# Mutating a nanobody against a GntR family regulator

The target is a DNA-binding GntR family transcriptional regulator from Nocardiopsaceae, possibly a single domain of it.

Target sequence: MAIDLDGPEFLRDQVAAILRGRISSGEYPPRRRIPPELELMDEFKVSRPTVRAALSILEAEGLIVTLRGKGRYVTGHLPPDANE

Starting nanobody, numbered sequentially along the chain: EVQLVESGGGLVQAGESLRLSCAASGSSDIILLWGWYRQPPGKQREGVAAILLNGNTKYAESVKGRFAISKANAKNTVYLQMNSLRPEDTAVYYCKVNTLSGEYWGQGTQVTVSS

In silico complex, binder last:
Amino acid sequence: MAIDLDGPEFLRDQVAAILRGRISSGEYPPRRRIPPELELMDEFKVSRPTVRAALSILEAEGLIVTLRGKGRYVTGHLPPDANE
Amino acid sequence: EVQLVESGGGLVQAGESLRLSCAASGSSDIILLWGWYRQPPGKQREGVAAILLNGNTKYAESVKGRFAISKANAKNTVYLQMNSLRPEDTAVYYCKVNTLSGEYWGQGTQVTVSS
Repeated sequence: MAIDLDGPEFLRDQVAAILRGRISSGEYPPRRRIPPELELMDEFKVSRPTVRAALSILEAEGLIVTLRGKGRYVTGHLPPDANE
Repeated sequence: EVQLVESGGGLVQAGESLRLSCAASGSSDIILLWGWYRQPPGKQREGVAAILLNGNTKYAESVKGRFAISKANAKNTVYLQMNSLRPEDTAVYYCKVNTLSGEYWGQGTQVTVSS
């Protein structure tokens, strides 16, 4: 999946969708850390605020949590209104 | 290693309330998520409620507005307040935690709601 600068979706939503897919597929396994912000910025060629906004969406959905000084970790929770 | 002990199940009439508790003991590993799951008779286990490390709560649509999850960090305990119970809430209820080191389940507590 790739970022579409000309598409109707905000960049934060596009990044969130890609990362959500990685969590659901197990590319980012439960209880493990996801890549740091700088690595995601480089991969997607987007700003730090865009990455942070995408990560905030995932955290609000319950898919990740932030551990201070350690990074962001996959919780293992699936959203309750899908097939959870 | 984390050990989980559920309590608070039982037999109640439709419309009544129960409060489940799940006490965690053992390793001081970081808990990313506390979850309540249930297995109705003859059905697959399903998610009911979760509370995350950051305090956010999530609920299955079928229990929203009736059930409430909360935690007491000082007691290392999570609660599930179940109000307006219905016969379809009848299940074995399981506590689960996801920690940095693993996924741990309680042995379950029976909740039976008669009409």

All structures and effects on binding described here were computed, not measured.

## CDR3 and CDR1 around the target's Arg31

The first candidate, N98D, was a poorer predicted binder than the starting design. In CDR3, Asn98 had rested against the target's Arg31 and hydrogen-bonded to the backbone of its Thr75. Aspartate might seem a natural partner for arginine, but it lacks asparagine's hydrogen-bond donor, and this complex could not be modelled reliably.

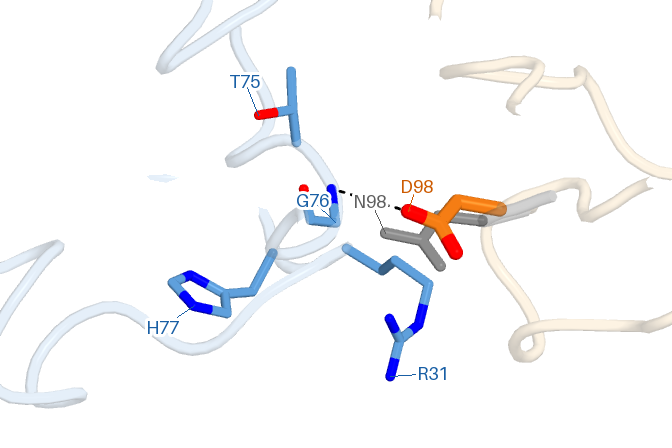
N98D near the target's Arg31 and Thr75, with the old side chain in gray, the new one in orange and target residues in blue. Here and below, any dashes link polar atoms that lie close in one sampled model; the description keeps to bonds found in a majority of the models.

With L32W+A50I, predicted affinity decreased sharply. Leu32 in CDR1 had nestled among the target's Arg31, Val65, Leu67 and Tyr73, while Ala50 in CDR2 only grazed its His77. Both replacements added bulk and may have crowded the interface, but no dependable pose emerged to show where.

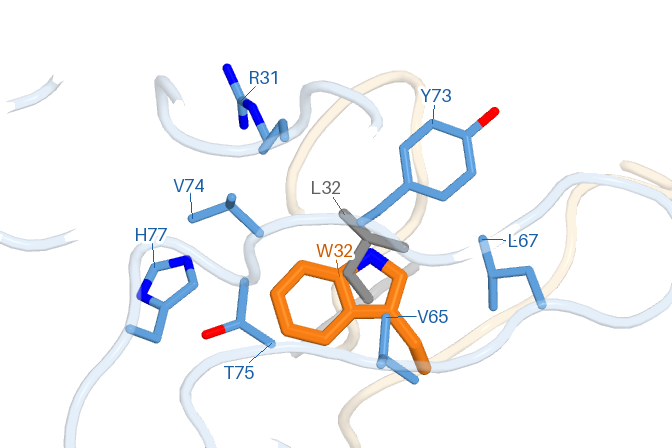
L32W among the target's Arg31, Val65, Leu67 and Tyr73.

L32Q+N98D was predicted to be strongly deleterious, and its binding mode was also uncertain. It fared worse than N98D alone, suggesting that a polar glutamine was a poor substitute for Leu32 in that largely hydrophobic patch.

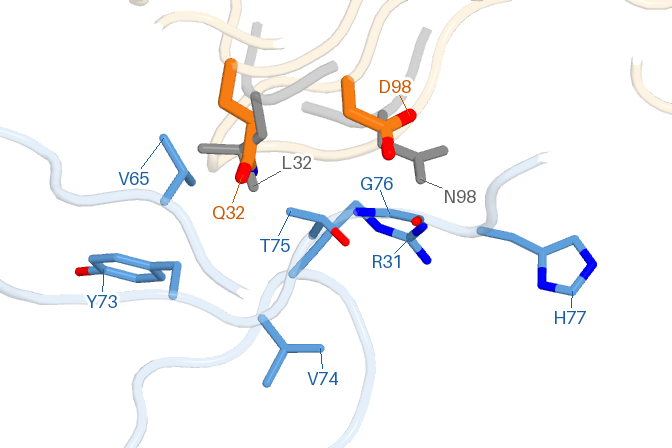
L32Q+N98D with the target's Arg31, Val65, Tyr73 and Thr75.

## CDR2 and the strand around the target's Val65

Predicted binding was greatly reduced by L32V+L52I. Leu52 in CDR2 had lain against the target's Gly62, Val65 and Thr75. Both mutations preserved hydrophobicity but changed shape, and valine also shortened the reach of position 32. No convincing complex was obtained, and neither mutation could be singled out.

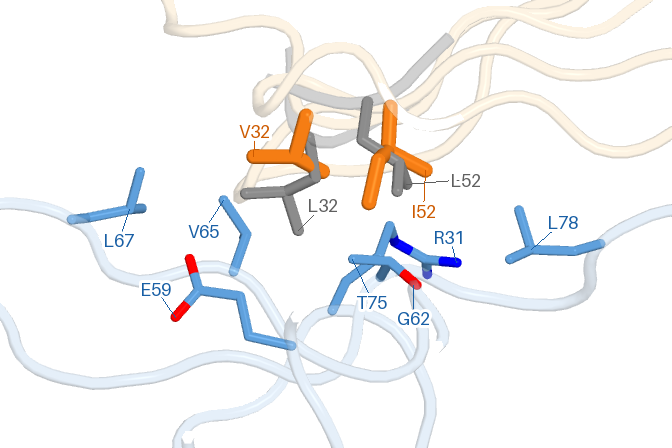
L32V+L52I with the target's Arg31, Gly62, Val65, Leu67 and Thr75.

I30L+N54L gave a much poorer predicted binder. Ile30 in CDR1 had touched the target's Leu67, and Asn54 in CDR2 had hydrogen-bonded to its Glu59. A leucine side chain cannot make that bond, which may have contributed, although the pair left no trustworthy pose to inspect.

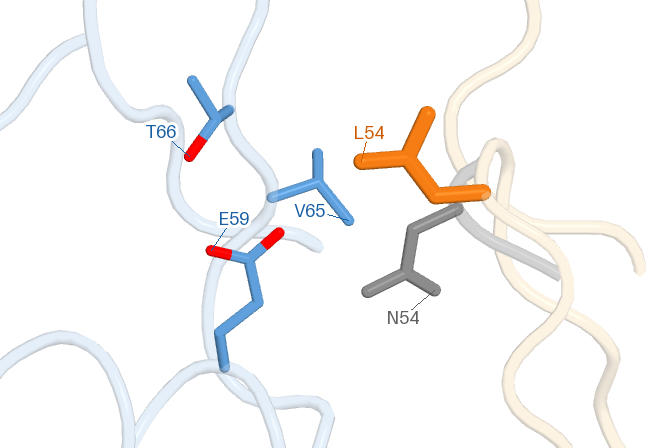
N54L, laid onto the earlier design's pose, near the target's Glu59, Val65 and Thr66.

L52T increased predicted affinity and was carried forward in the best design so far. The smaller threonine kept contact with the target's Gly62 and Thr75 but released Val65, and the nanobody shifted. Its Ala50 now met the target's Leu78, and its Asn54 met Val65. In exchange, binder residues Leu33 and Leu53 left the target's His77 and Leu67, respectively, and Lys58 lost a hydrogen bond to the backbone of the target's Ala60. Trimming the side chain may have let the whole surface settle more comfortably.

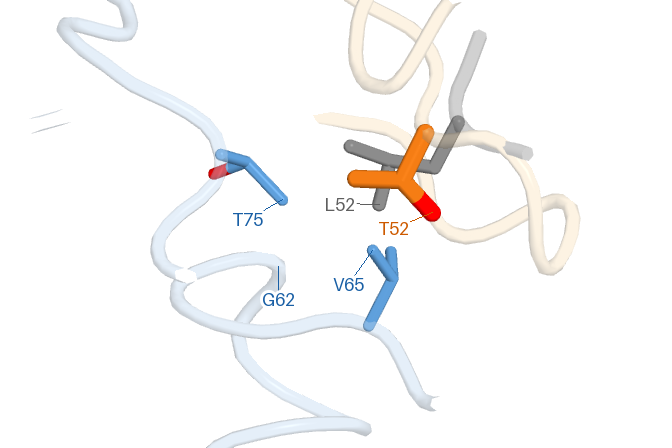
L52T beside the target's Gly62, Val65 and Thr75.

## CDR3 and the polar edges of the site

G102P was computed to be highly unfavorable relative to the L52T design. Glycine and proline alike only brushed the target's Arg31. New contacts even appeared, including hydrogen bonds from the binder's Asn54 and Ser101 to the target's Thr66 and Arg31, respectively, so contacts did not explain the loss. Proline's rigid backbone may have strained CDR3.

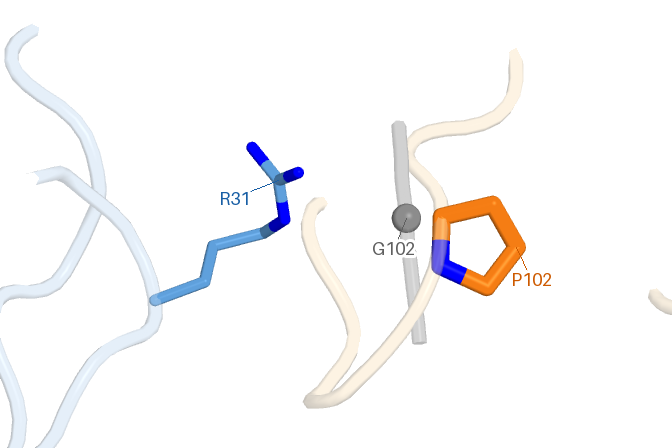
G102P near the target's Arg31.

Predicted affinity fell steeply with N56R+L100R, and the pose became uncertain. In CDR2, Asn56 had hydrogen-bonded to the backbone of the target's Glu59 and touched its Ala60. In CDR3, Leu100 had covered the target's Leu67 and Tyr73. A long, charged arginine could plausibly disturb either arrangement, particularly the hydrophobic one.

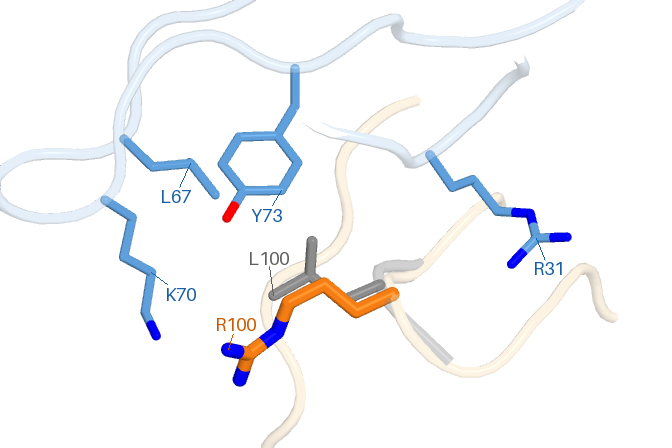
L100R, laid onto the earlier design's pose, with the target's Arg31, Leu67, Lys70 and Tyr73.

The candidate T99E+G102W was likewise a far poorer predicted binder. Both original CDR3 residues had made only glancing contact with the target's Arg31. Offering that arginine an acid and an aromatic ring produced no credible complex, and the cause remained unclear.

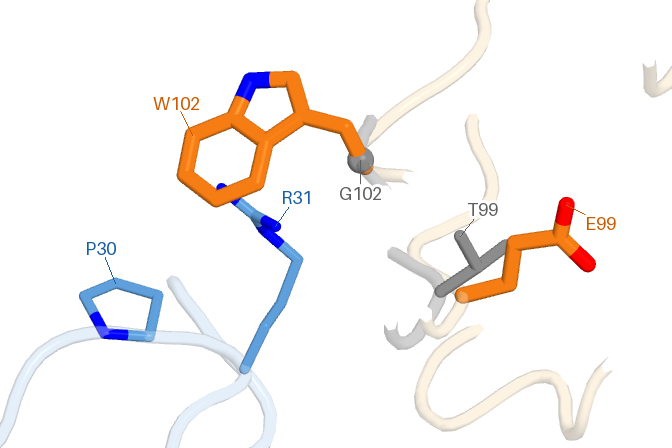
T99E+G102W, laid onto the earlier design's pose, near the target's Pro30 and Arg31.

N98D, now tested alongside Thr52, again reduced predicted binding. This time the contacts could be read: Asp98 formed a salt bridge with the target's Arg31 and traded the backbone hydrogen bond at Thr75 for bonds at Gly76 and His77. The cost of stripping water from a carboxylate may have outweighed these attractive interactions.

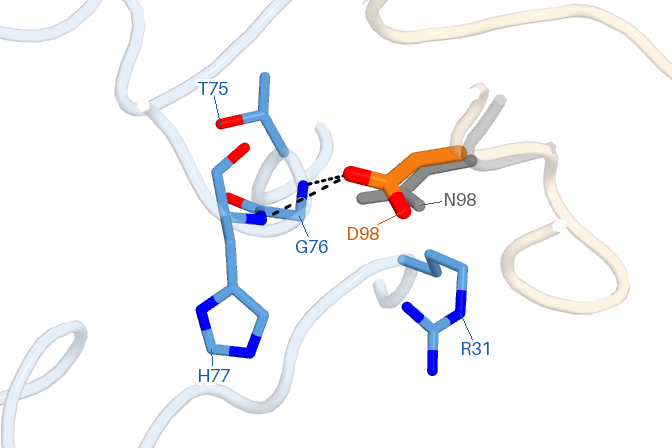
N98D with the target's Arg31, Thr75, Gly76 and His77.

## The target's Thr75–Pro79 loop and the flank near Arg31

L33Q was predicted to be deleterious. Leu33 in CDR1 had spanned the target's Thr75, Gly76 and Leu78, whereas glutamine touched only Thr75. The loss of nonpolar coverage over this loop was a likely cause.

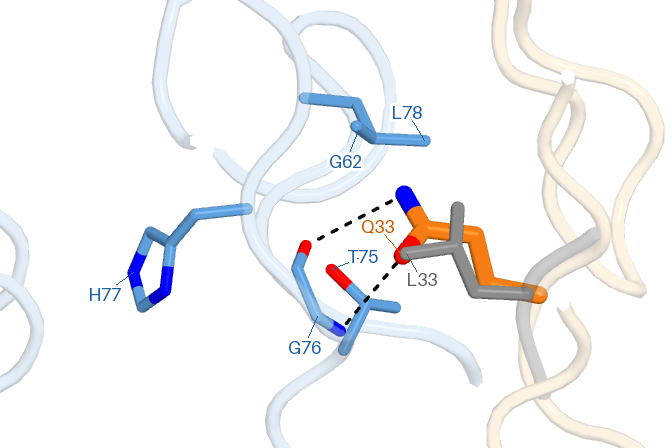
L33Q beside the target's Thr75, Gly76 and Leu78.

With S101N+G102P, predicted binding was severely reduced. Ser101 had scarcely reached the target's Arg31, and the backbones of the binder's Asn101 and Thr99 now both hydrogen-bonded to it. Pro102 stayed peripheral. Since G102P alone had caused a large predicted loss, proline was the likelier culprit, and the added bonds did not rescue it.

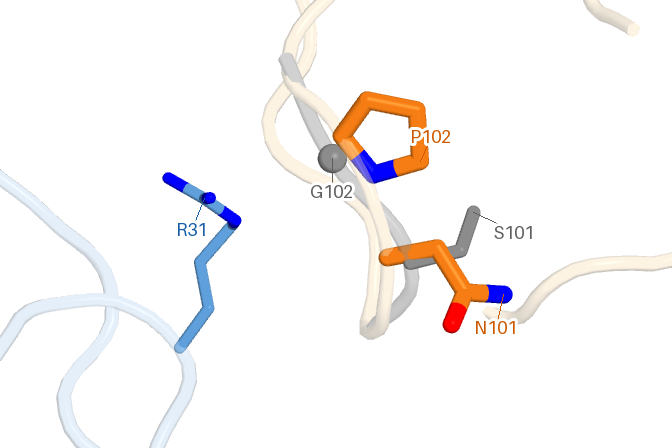
S101N+G102P near the target's Arg31.

A50P lowered predicted affinity. Ala50 had sat against the target's Leu78, but proline met His77 instead, as did the binder's Leu33. Giving up the leucine contact, or forcing proline into the strand leading into CDR2, may have been responsible.

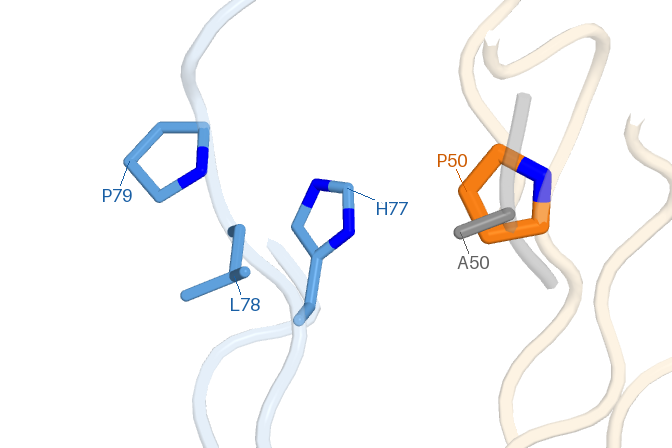
A50P with the target's His77, Leu78 and Pro79.

L33W+G102A improved predicted binding, and both mutations joined L52T in the best design so far. Trp33 kept contact with the target's Thr75 and Leu78, exchanged Gly76 for Pro79, and hydrogen-bonded to the Thr75 backbone. An indole suits such a site by pairing a broad nonpolar face with a hydrogen-bond donor. Ala102, like glycine, hardly met the target's Arg31.

Elsewhere, the binder's Ile30 and Ala50 reached the target's Lys70 and Pro79, respectively, and Asn54 bonded to the backbone of its Thr66. The binder's Thr52 left the target's Gly62, while Asn98 lost its contacts with Arg31 and Thr75. The contacts pointed toward tryptophan, but this candidate could not separate the two mutations.

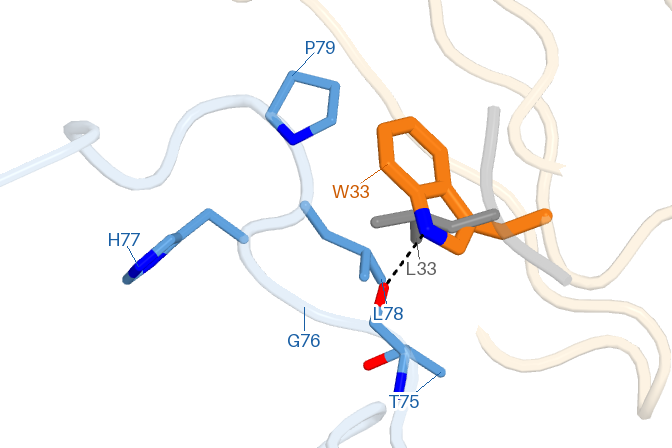
L33W against the target's Thr75, Gly76, Leu78 and Pro79.

S101A was predicted to be neutral and was not kept. Serine and alanine both lay at the fringe of the target's Arg31, so the hydroxyl apparently contributed little.

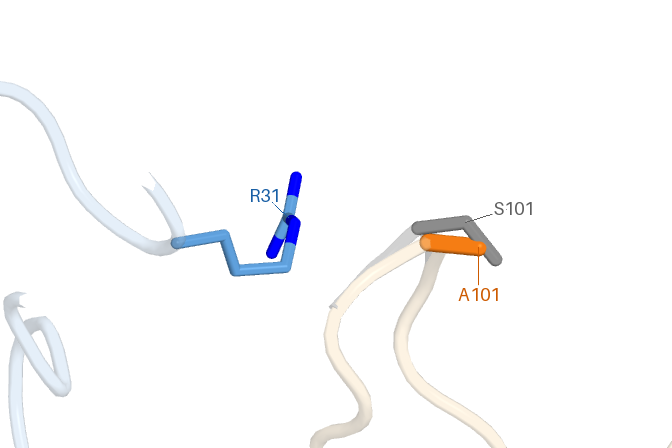
S101A near the target's Arg31.

## CDR2 and CDR1 across the target's strand and loop

L53I gave a better predicted binder and entered the best design so far. Leu53 in CDR2 had been touching only the target's Val65. Isoleucine reached both Val65 and Leu67, restoring a contact lost in the earlier shift, and the backbone of the binder's Thr99 gained a hydrogen bond to the target's Arg31. As the two side chains are isomers, the benefit probably came from a shape better matched to the strand.

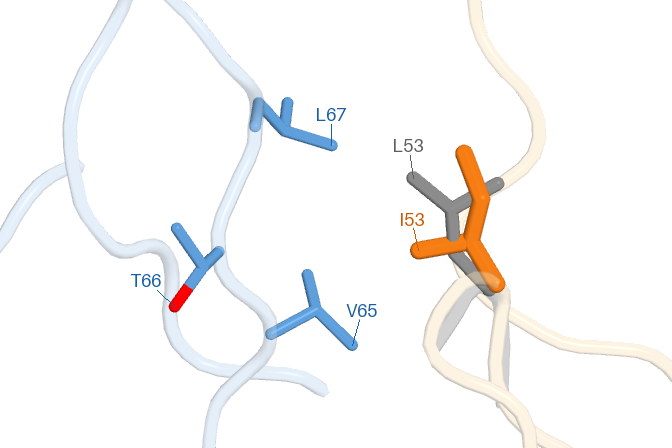
L53I against the target's Val65, Thr66 and Leu67.

N54W caused a large decrease in predicted affinity. Tryptophan retained asparagine's contact with the target's Val65 and its hydrogen bond to the Thr66 backbone, but lost Glu59. The binder's Asn56 and Thr99 also lost their hydrogen bonds to the target's Glu59 and Arg31, and its Leu32 came away from Leu67. New contacts, including a salt bridge from the binder's Lys96 to the target's Glu84, did not compensate. The bulky ring may have unsettled the surrounding fit.

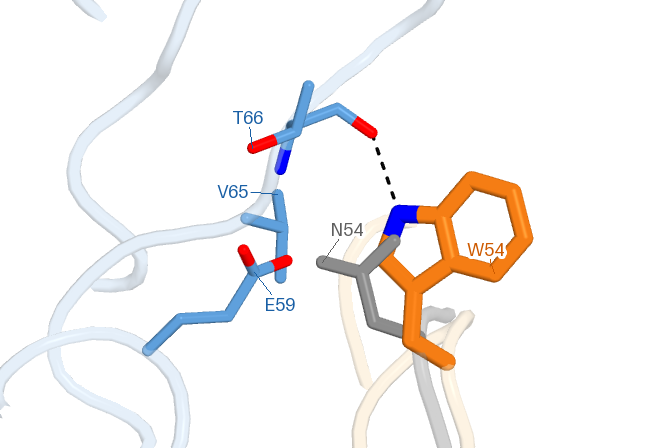
N54W beside the target's Glu59, Val65 and Thr66.

The reversion W33L was computed to be strongly unfavorable. Leucine touched the target's Thr75 and His77, giving up tryptophan's backbone hydrogen bond and its hold on Leu78 and Pro79. The binder's Lys58 also lost its contact with the target's Leu78 and its salt bridge to Asp81, and Asn54 left Glu59. Because Ala102 stayed in place, this candidate isolated Trp33 as a major contributor to predicted binding.

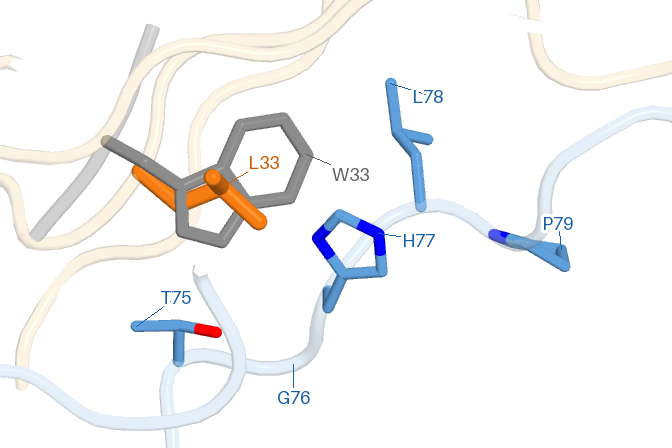
W33L with the target's Thr75, His77, Leu78 and Pro79.

## What this target wants from a binder

The best design overall carried L33W+L52T+L53I+G102A. It had a confidently modelled interface and was a far better predicted binder than the starting nanobody.

Final sequence: EVQLVESGGGLVQAGESLRLSCAASGSSDIILWWGWYRQPPGKQREGVAAITINGNTKYAESVKGRFAISKANAKNTVYLQMNSLRPEDTAVYYCKVNTLSAEYWGQGTQVTVSS

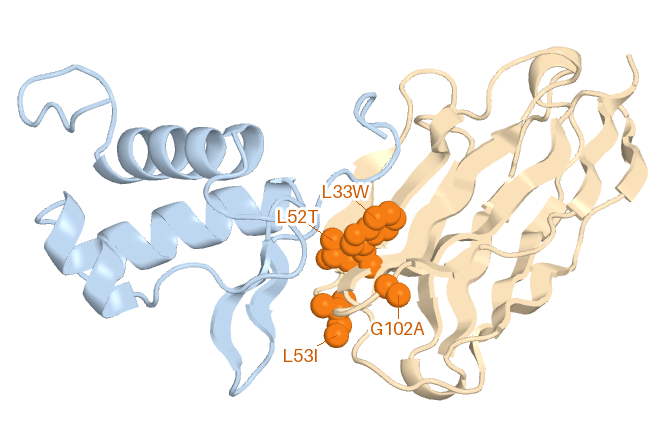
The whole final complex, with the target in pale blue, the binder in pale orange and the side chains that differ from the start as orange spheres.

The predictions favored nonpolar coverage of two target surfaces. Over the Thr75–Pro79 loop, they preferred tryptophan at binder position 33, supported by a small Ala50. The patch formed by the target's Val65, Leu67 and Tyr73 was covered by the binder's Ile30, Leu32, Ile53 and Leu100, with compact Thr52 alongside. Threonine at 52 and isoleucine at 53 each outperformed leucine, whereas positions 30, 32 and 100 were changed only in paired mutations, leaving their needs less certain.

At the rim, the predictions favored keeping small, neutral polar residues: Asn54 and Asn56 near the target's Glu59, and Asn98 at its Arg31. The binder's Lys58, never mutated, supplied a salt bridge to the target's Asp81, and position 101 accepted serine or alanine.

The predictions disfavored proline at binder positions 50 and 102, glutamine at 33 and probably 32, tryptophan at 54, and aspartate at 98. Fit across the whole interface appeared to matter more than any added polar bond, since several poorer predicted binders gained hydrogen bonds or salt bridges.